# Side-chain review of a minibinder against a DUF1876 protein

A tryptophan in a loop marks one end of the binding site on the DUF1876 domain-containing protein from Nonomuraea. From there the site runs along a helix to a loop of mixed charged and nonpolar residues. Every structure and binding outcome described here was predicted by computation, and none was measured.

Target sequence: MEYKQWNIQIWISEDDEDAVTTATAVLFTADGKRHESVAHARRNPTDRPVPGIGDELAAGRALSNLASKLIEDGADDVAQLAGTA

Starting binder, 73 residues: SLSRKEIAKQVKRVAVSILANLLERLIKSGAADPELIDEIINEVVRILREILGDPEAENRFLARVKELIEEAQ

Co-folded model of the target and the binder:
Amino acid sequence: MEYKQWNIQIWISEDDEDAVTTATAVLFTADGKRHESVAHARRNPTDRPVPGIGDELAAGRALSNLASKLIEDGADDVAQLAGTA
Amino acid sequence: SLSRKEIAKQVKRVAVSILANLLERLIKSGAADPELIDEIINEVVRILREILGDPEAENRFLARVKELIEEAQ
């Protein structure tokens, strides 16, 4: 039985001046390919009392976008079904 | 093919977890903009419907949201 590991890194940038949080989600597959998505969340002044709202909204959207891109890119990706490494 | 679909499913489950937890906190706080609440609900429903294809999970999510809103009122 083979073990597969997927690594997703989420980079969060908060800009207090325009109240925008940007999340970049990066997936590294075992074959070394890199898949990336970016999403944003603008904080409403009425939303300030809820901690982490921008970070989580942006991160959730970025992950959703990443998954959608993985499906769409499946038509362009050559599945590397080479023998075992 | 299956590997990409499985990765996409797991990534969407993490996204649902993050968004659902955020939604719960927003509803319980009573301070969140109703339009934002609706946006998050629609995002989670889209994920559950489009990627996971799991109508039971969608129904459970919507039922939980309804309970949270009623409890917050």
């Amino acid at each position: 039985m083979e073990y597969k590991q997927w690594n997703i890194q989420i980079w969060i940038s908060e800009d207090d001046e325009d109240a925008v949080t940007t999340a970049t989600a990066v997936l590294f597959t075992a074959d070394g390919k890199r898949h990336e998505s970016v999403a944003h969340a603008r904080r409403n002044p009425t939303d300030r009392p809820v901690p982490g709202i921008g970070d989580e909204l942006a991160a959730g959207r970025a992950l959703s976008n990443l998954a959608s891109k993985l499906i769409e890119d499946g038509a362009d990706d050559v599945a590397q079904l080479a023998g075992t490494a | 093919s299956l590997s990409r679909k499985e990765i996409a499913k797991q990534v969407k489950r993490v996204a649902v977890s993050i968004l659902a937890n955020l939604l719960e906190r927003l509803i319980k706080s009573g301070a969140a903009d109703p339009e934002l609440i609706d946006e998050i609900i629609n995002e989670v429903v889209r994920i559950l419907r489009e990627i996971l294809g799991d109508p039971e999970a969608e129904n459970r999510f919507l039922a939980r949201v309804k309970e949270l809103i009623e409890e917050a009122q």

In the starting model, binder helix 1 lay along the target helix, reaching from target W6 to target V50 and I53. A short loop led into binder helix 2, where E39 paired with target R61. Each step made one substitution in the binder and was judged against the best design so far.

## Step 1: E6D

E6D was predicted to be about equivalent to the starting design. The glutamate, early in helix 1, had rested against target W6, which the shorter aspartate only grazed. That packing apparently mattered little, and the substitution was not kept.

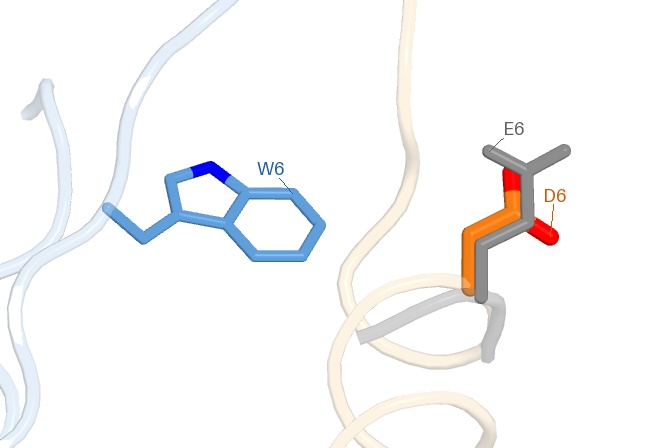
Binder E6D beside target W6, with the old side chain in gray, the new one in orange and the target residue in blue. Throughout, dashed lines are the polar contacts of just the one model drawn; the text goes by what most predictions agree on, which may be fewer bonds.

## Step 2: A8L

The A8L variant, built from the starting design, was the weaker predicted binder. The alanine in helix 1 had fitted against target A67, L70 and I71. With leucine, the complex could not be modelled reliably. A likely reason is that the helices met too closely here for so large a side chain, and A8 stayed.

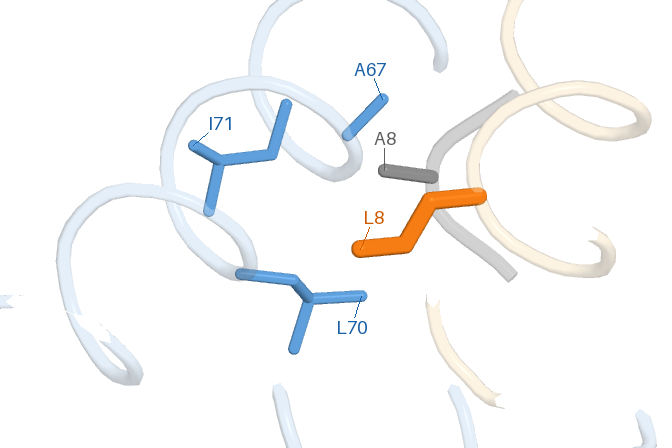
Binder A8L with target A67, L70 and I71.

## Step 3: R25N

R25N had no clear effect on predicted binding. Late in helix 1, the arginine had formed a salt bridge with target E56 and a hydrogen bond to the backbone of target P51. Asparagine made no lasting contact, while binder R4 gained packing against target L70. The lost bonds may have been worth little in competition with water. R25 was retained.

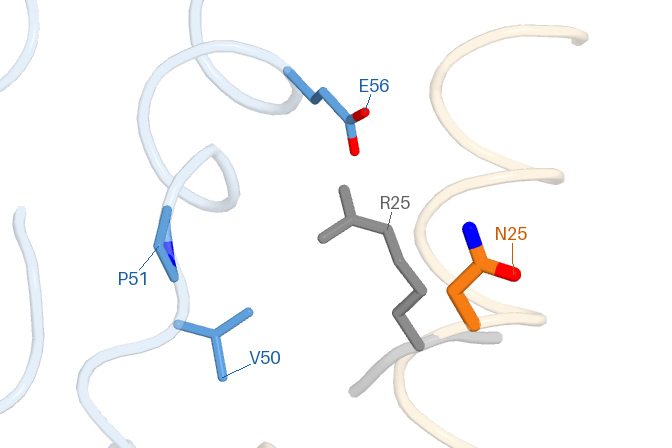
Binder R25N with target V50, P51 and E56.

## Step 4: D33S

Against the starting design, D33S was predicted to be far stronger. The aspartate in the binder loop had only brushed target N44 and D47, whereas serine hydrogen-bonded to D47 through both side chain and backbone. The backbones of binder S29 and A31 also gained hydrogen bonds to target R48, and binder E43 formed a salt bridge with target R61.

Removing a negative charge beside target D47 probably let the two loops settle together. This variant became the best design so far.

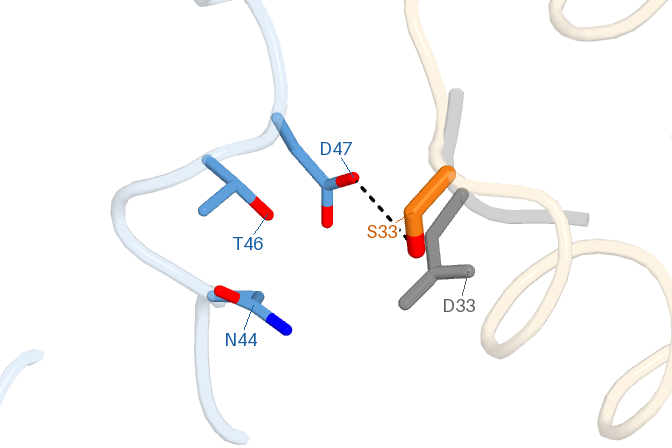
Binder D33S with target N44, T46 and D47.

## Step 5: E43A

The E43A variant was built from the D33S design and was the weaker binder in the prediction. In helix 2, the glutamate had packed against target R61 and paired with its charge, and alanine did neither. Binder S29 lost its bond to target R48 and binder I40 left target L57, although binder A8 gained contact with target L70. The salt bridge plausibly held helix 2 in place, and E43 stayed.

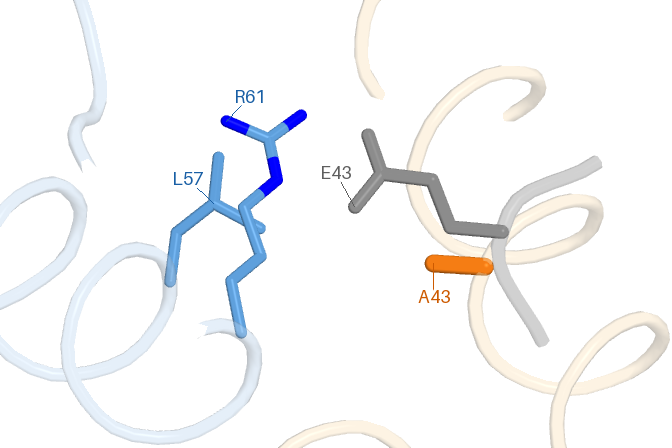
Binder E43A with target L57 and R61.

## Step 6: I18P

I18P greatly weakened predicted binding and was discarded. The isoleucine had lain against target E56, and the proline variant gave no dependable placement on the target. Proline lacks the backbone NH that a helix needs, so it probably distorted helix 1 in the middle of the binding face.

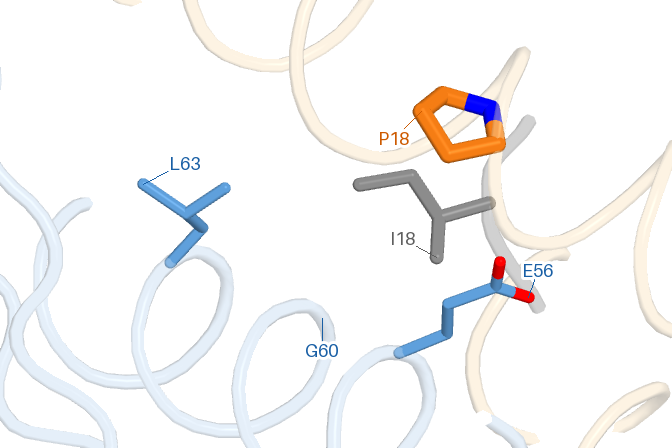
Binder I18P with target E56, G60 and L63.

## Step 7: A31G

Compared with the best design so far, A31G was computed to be equivalent. Glycine preserved the backbone-to-backbone hydrogen bond from this loop position to target R48 but gave up alanine's packing there. Binder S29 lost its bond to the same arginine, while binder R25 gained one to the backbone of target P51. The methyl group appeared dispensable, but with no gain the substitution was left out.

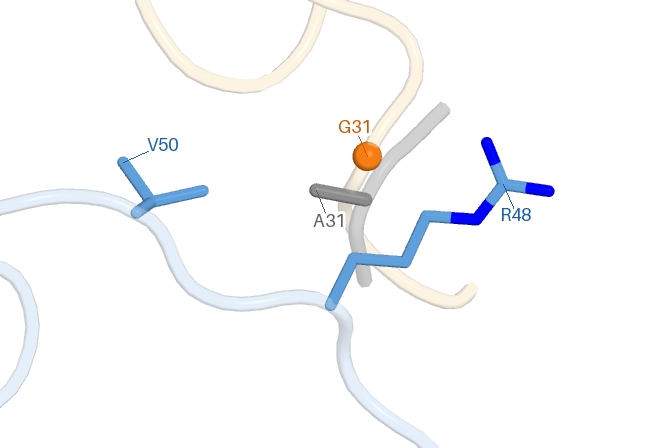
Binder A31G with target R48 and V50.

## Step 8: L36T

The L36T variant, made from the D33S design, was the stronger predicted binder. Near the start of helix 2, leucine had scarcely reached target D47 and L57. Threonine packed against D47 and hydrogen-bonded to it, and binder S33 gained a bond to target N44. A short side chain with a hydroxyl seemed to suit this polar patch better than a hydrocarbon. D33S+L36T was carried forward.

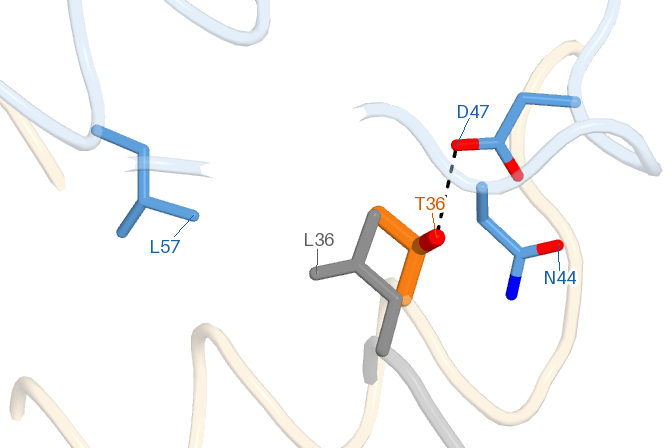
Binder L36T with target N44, D47 and L57.

## Step 9: A31M

A31M left predicted binding essentially unchanged and was not adopted. Methionine kept the backbone bond and packing with target R48 and also reached target V50, while binder S29 lost its bond to R48. Since glycine, alanine and methionine fared alike, this position probably contributed mainly through its backbone.

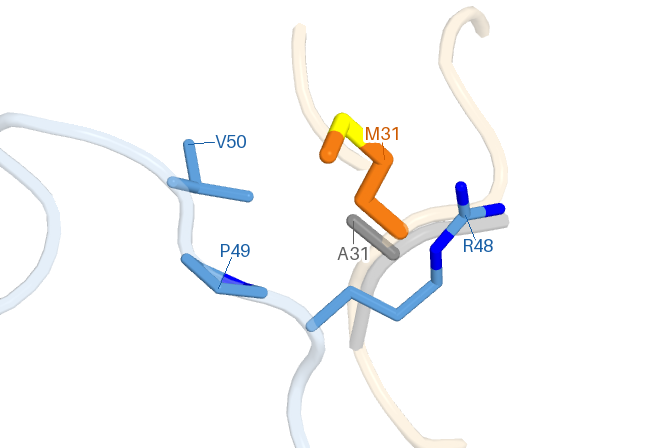
Binder A31M with target R48, P49 and V50.

## Step 10: E39R

E39R came out level with the best design so far in predicted binding. It replaced a salt bridge between helix 2 and target R61 with neighbouring positive charges. Binder E43 also lost its packing against R61, and binder T36 gained a hydrogen bond to target N44. The contacts did not readily explain why the charge reversal was tolerated. E39 remained.

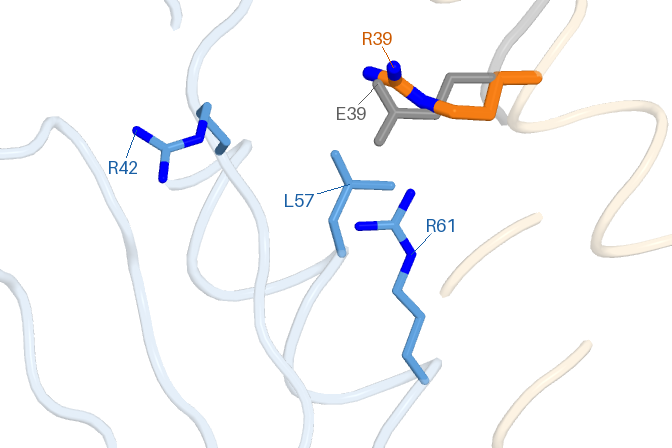
Binder E39R with target R42, L57 and R61.

## Step 11: L22K

Built from the best design so far, the L22K variant was modelled as neither stronger nor weaker. The leucine in helix 1 had touched target I53, E56 and L57. Lysine lost L57 but added a salt bridge with E56.

Elsewhere, binder S33 traded its bond to target N44 for packing against target T46, binder E43 reached target L57, and binder R4 lost a salt bridge with target D31. Gains and losses may have cancelled, and lysine was not kept.

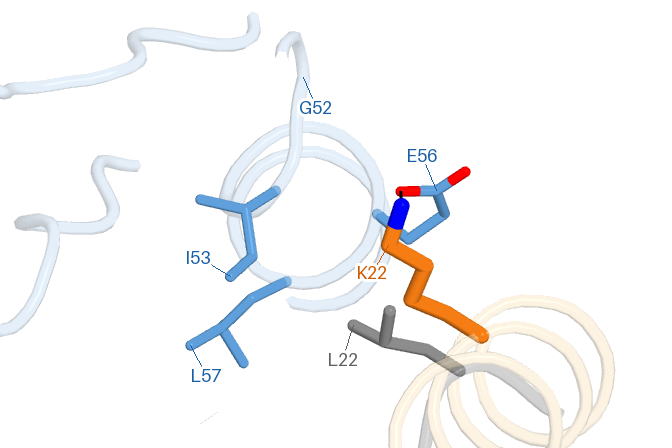
Binder L22K with target G52, I53, E56 and L57.

## Step 12: L19Y

L19Y weakened predicted binding. Tyrosine kept leucine's contacts from helix 1 to target L57 and G60 and added a hydrogen bond to the backbone of target R61, so the contacts alone did not account for the loss. The rigid ring may have fitted less well over the glycine. L19 stayed.

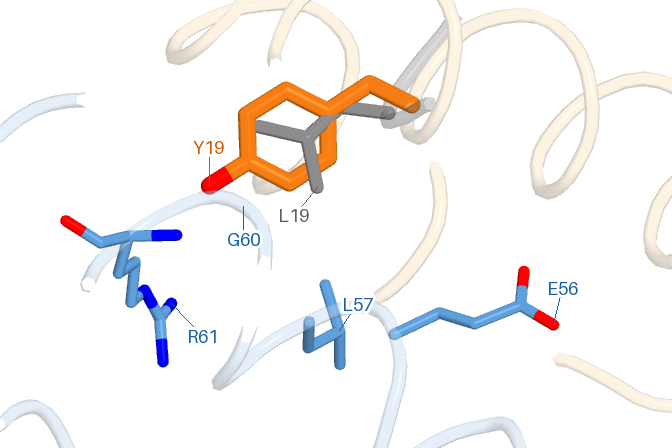
Binder L19Y with target E56, L57, G60 and R61.

## Step 13: A32M

Relative to the best design so far, A32M was predicted to be weaker. The loop alanine had made only glancing contact with target D47, while methionine packed against target D47, V50 and I53. However, binder S33 lost its bond to target N44, and binder R4 its salt bridge with target D31. The added bulk possibly disturbed the fit between the loops, and A32 was retained.

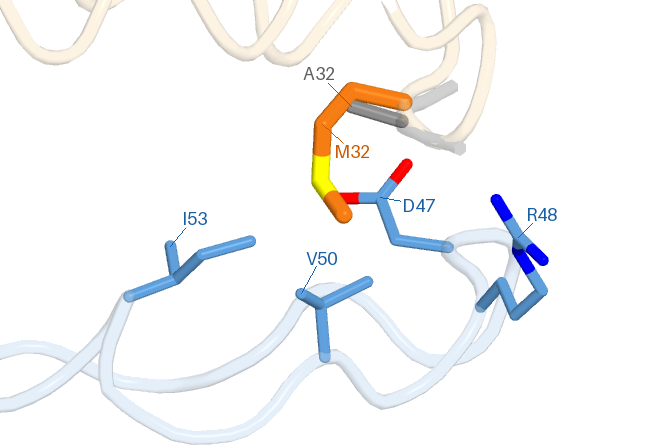
Binder A32M with target D47, R48, V50 and I53.

## Step 14: S33T

The S33T variant of the best design so far was expected to bind about as well as its parent. Threonine kept the loop's hydrogen bonds to target N44 and D47, but packed against target T46 where serine had bonded to it. Binder T36 gained a bond to N44. Either small, uncharged hydroxyl residue appeared to serve, and serine stayed.

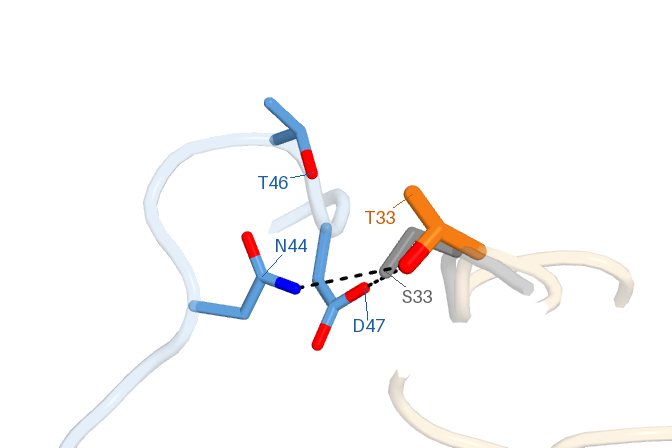
Binder S33T with target N44, T46 and D47.

## Step 15: I18Q

I18Q made no appreciable difference to predicted binding and was set aside. Glutamine replaced isoleucine's packing against target E56 with a hydrogen bond to that residue's backbone, and binder L22 lost touch with target I53. Tolerance of a polar, helix-compatible residue supported the inference that proline had acted by disrupting the helix.

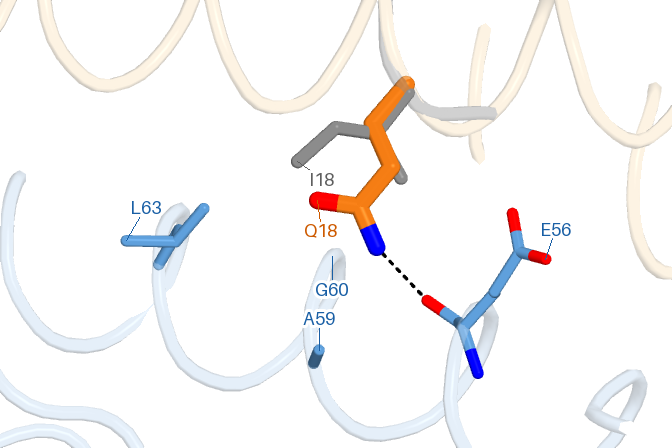
Binder I18Q with target E56, A59, G60 and L63.

## Step 16: T36Y

Against the best design so far, T36Y was computed to be weaker. Tyrosine lay against target I53 and L57 and gave up threonine's hydrogen bond and packing with target D47. Binder S33 also lost its bond to target N44. As with leucine, a larger residue seemed a poor replacement for a hydroxyl held close to D47, and T36 stayed.

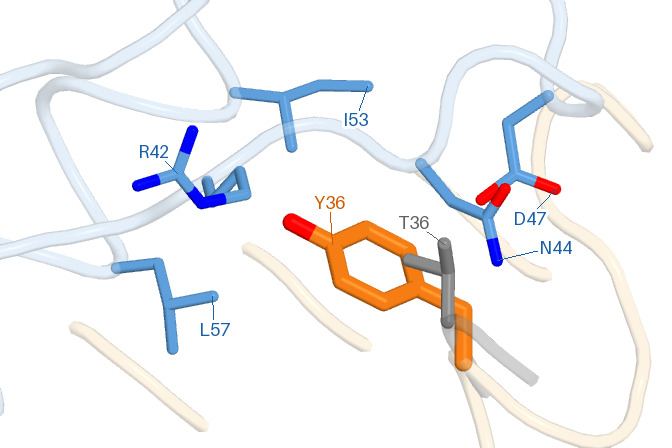
Binder T36Y with target R42, N44, D47, I53 and L57.

## Step 17: V11W

The V11W variant, built from the best design so far, was the weaker predicted binder. The valine in helix 1 had nestled among target I8, L63 and A67. Tryptophan added target L70 and binder V14 gained contact with target L63, but binder R4 lost its salt bridge with target D31. The indole may have been too large to let the helix seat properly. V11 was retained.

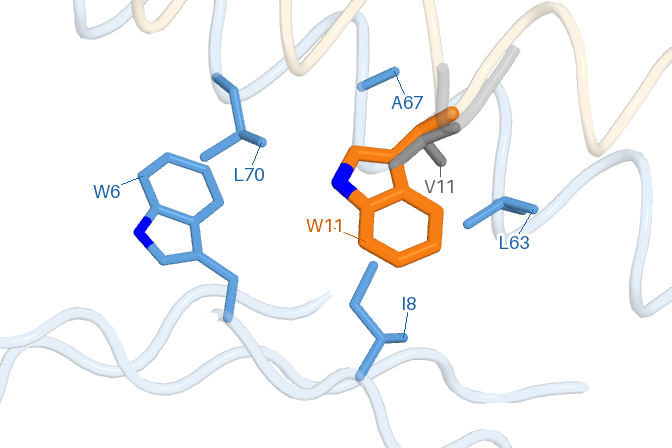
Binder V11W with target W6, I8, L63, A67 and L70.

## Step 18: L22A

L22A improved predicted binding and was kept. Of leucine's contacts with target I53, E56 and L57, alanine retained only E56. Binder I18 now reached target G60, and binder R25 packed against target I53 and bonded to the backbone of target P51. In exchange, binder S33 lost its bond to target N44, binder T36 its packing against target D47, and binder E39 its salt bridge with target R61.

Leucine and lysine had fared alike here, which suggested that a smaller side chain let helix 1 sit closer to the target.

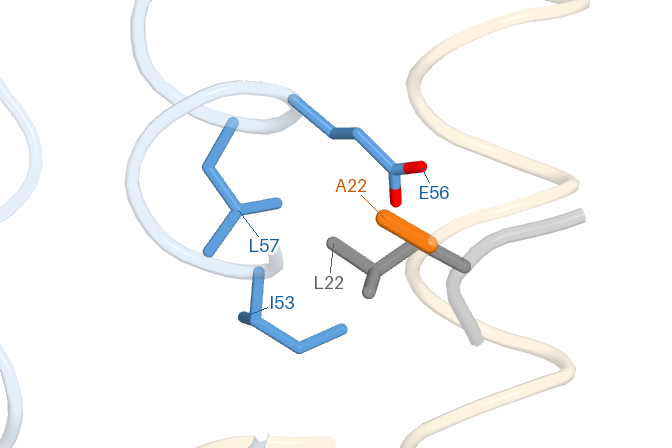
Binder L22A with target I53, E56 and L57.

## The final design and what the target wants

The best design overall was L22A+D33S+L36T. It had a confidently modelled interface and was predicted to bind far better than the starting design.

Final sequence: SLSRKEIAKQVKRVAVSILANALERLIKSGAASPETIDEIINEVVRILREILGDPEAENRFLARVKELIEEAQ

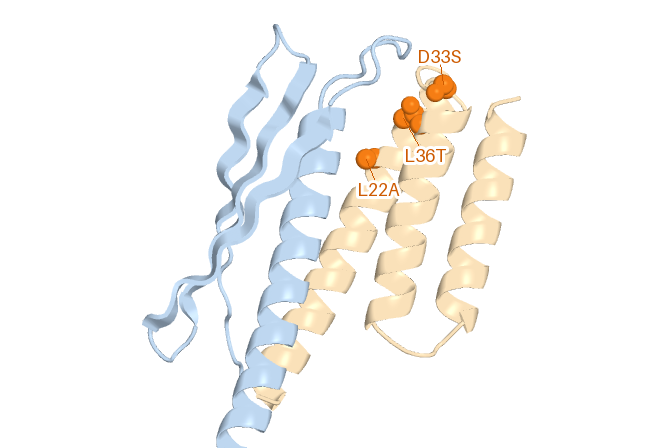
The whole final complex, with the target in pale blue, the binder in pale orange and the side chains of L22A+D33S+L36T as orange spheres.

Along the target helix, the predictions favored a close fit from modest nonpolar side chains. Binder A8 faced target A67 and I71, binder V11 faced target I8, L63 and A67, binder L19 covered target L57 and G60, and binder A22 met target E56. Binder I7 and Q10 lay against target W6, though neither was varied.

At the target loop, they favored small, uncharged hydrogen-bond donors near D47: serine or threonine at binder position 33 and threonine at 36. The binder backbone at 31 held target R48. In helix 2, glutamate at 43 was favored as the partner for target R61, while binder positions 6, 25, 31 and 39 tolerated the substitutions tried.

The predictions argued against aspartate at binder position 33, proline at 18, and added bulk at 8, 11, 19, 32 or 36. Several larger side chains touched more of the target yet were predicted to bind more weakly, so fit appeared to matter more than the extent of contact.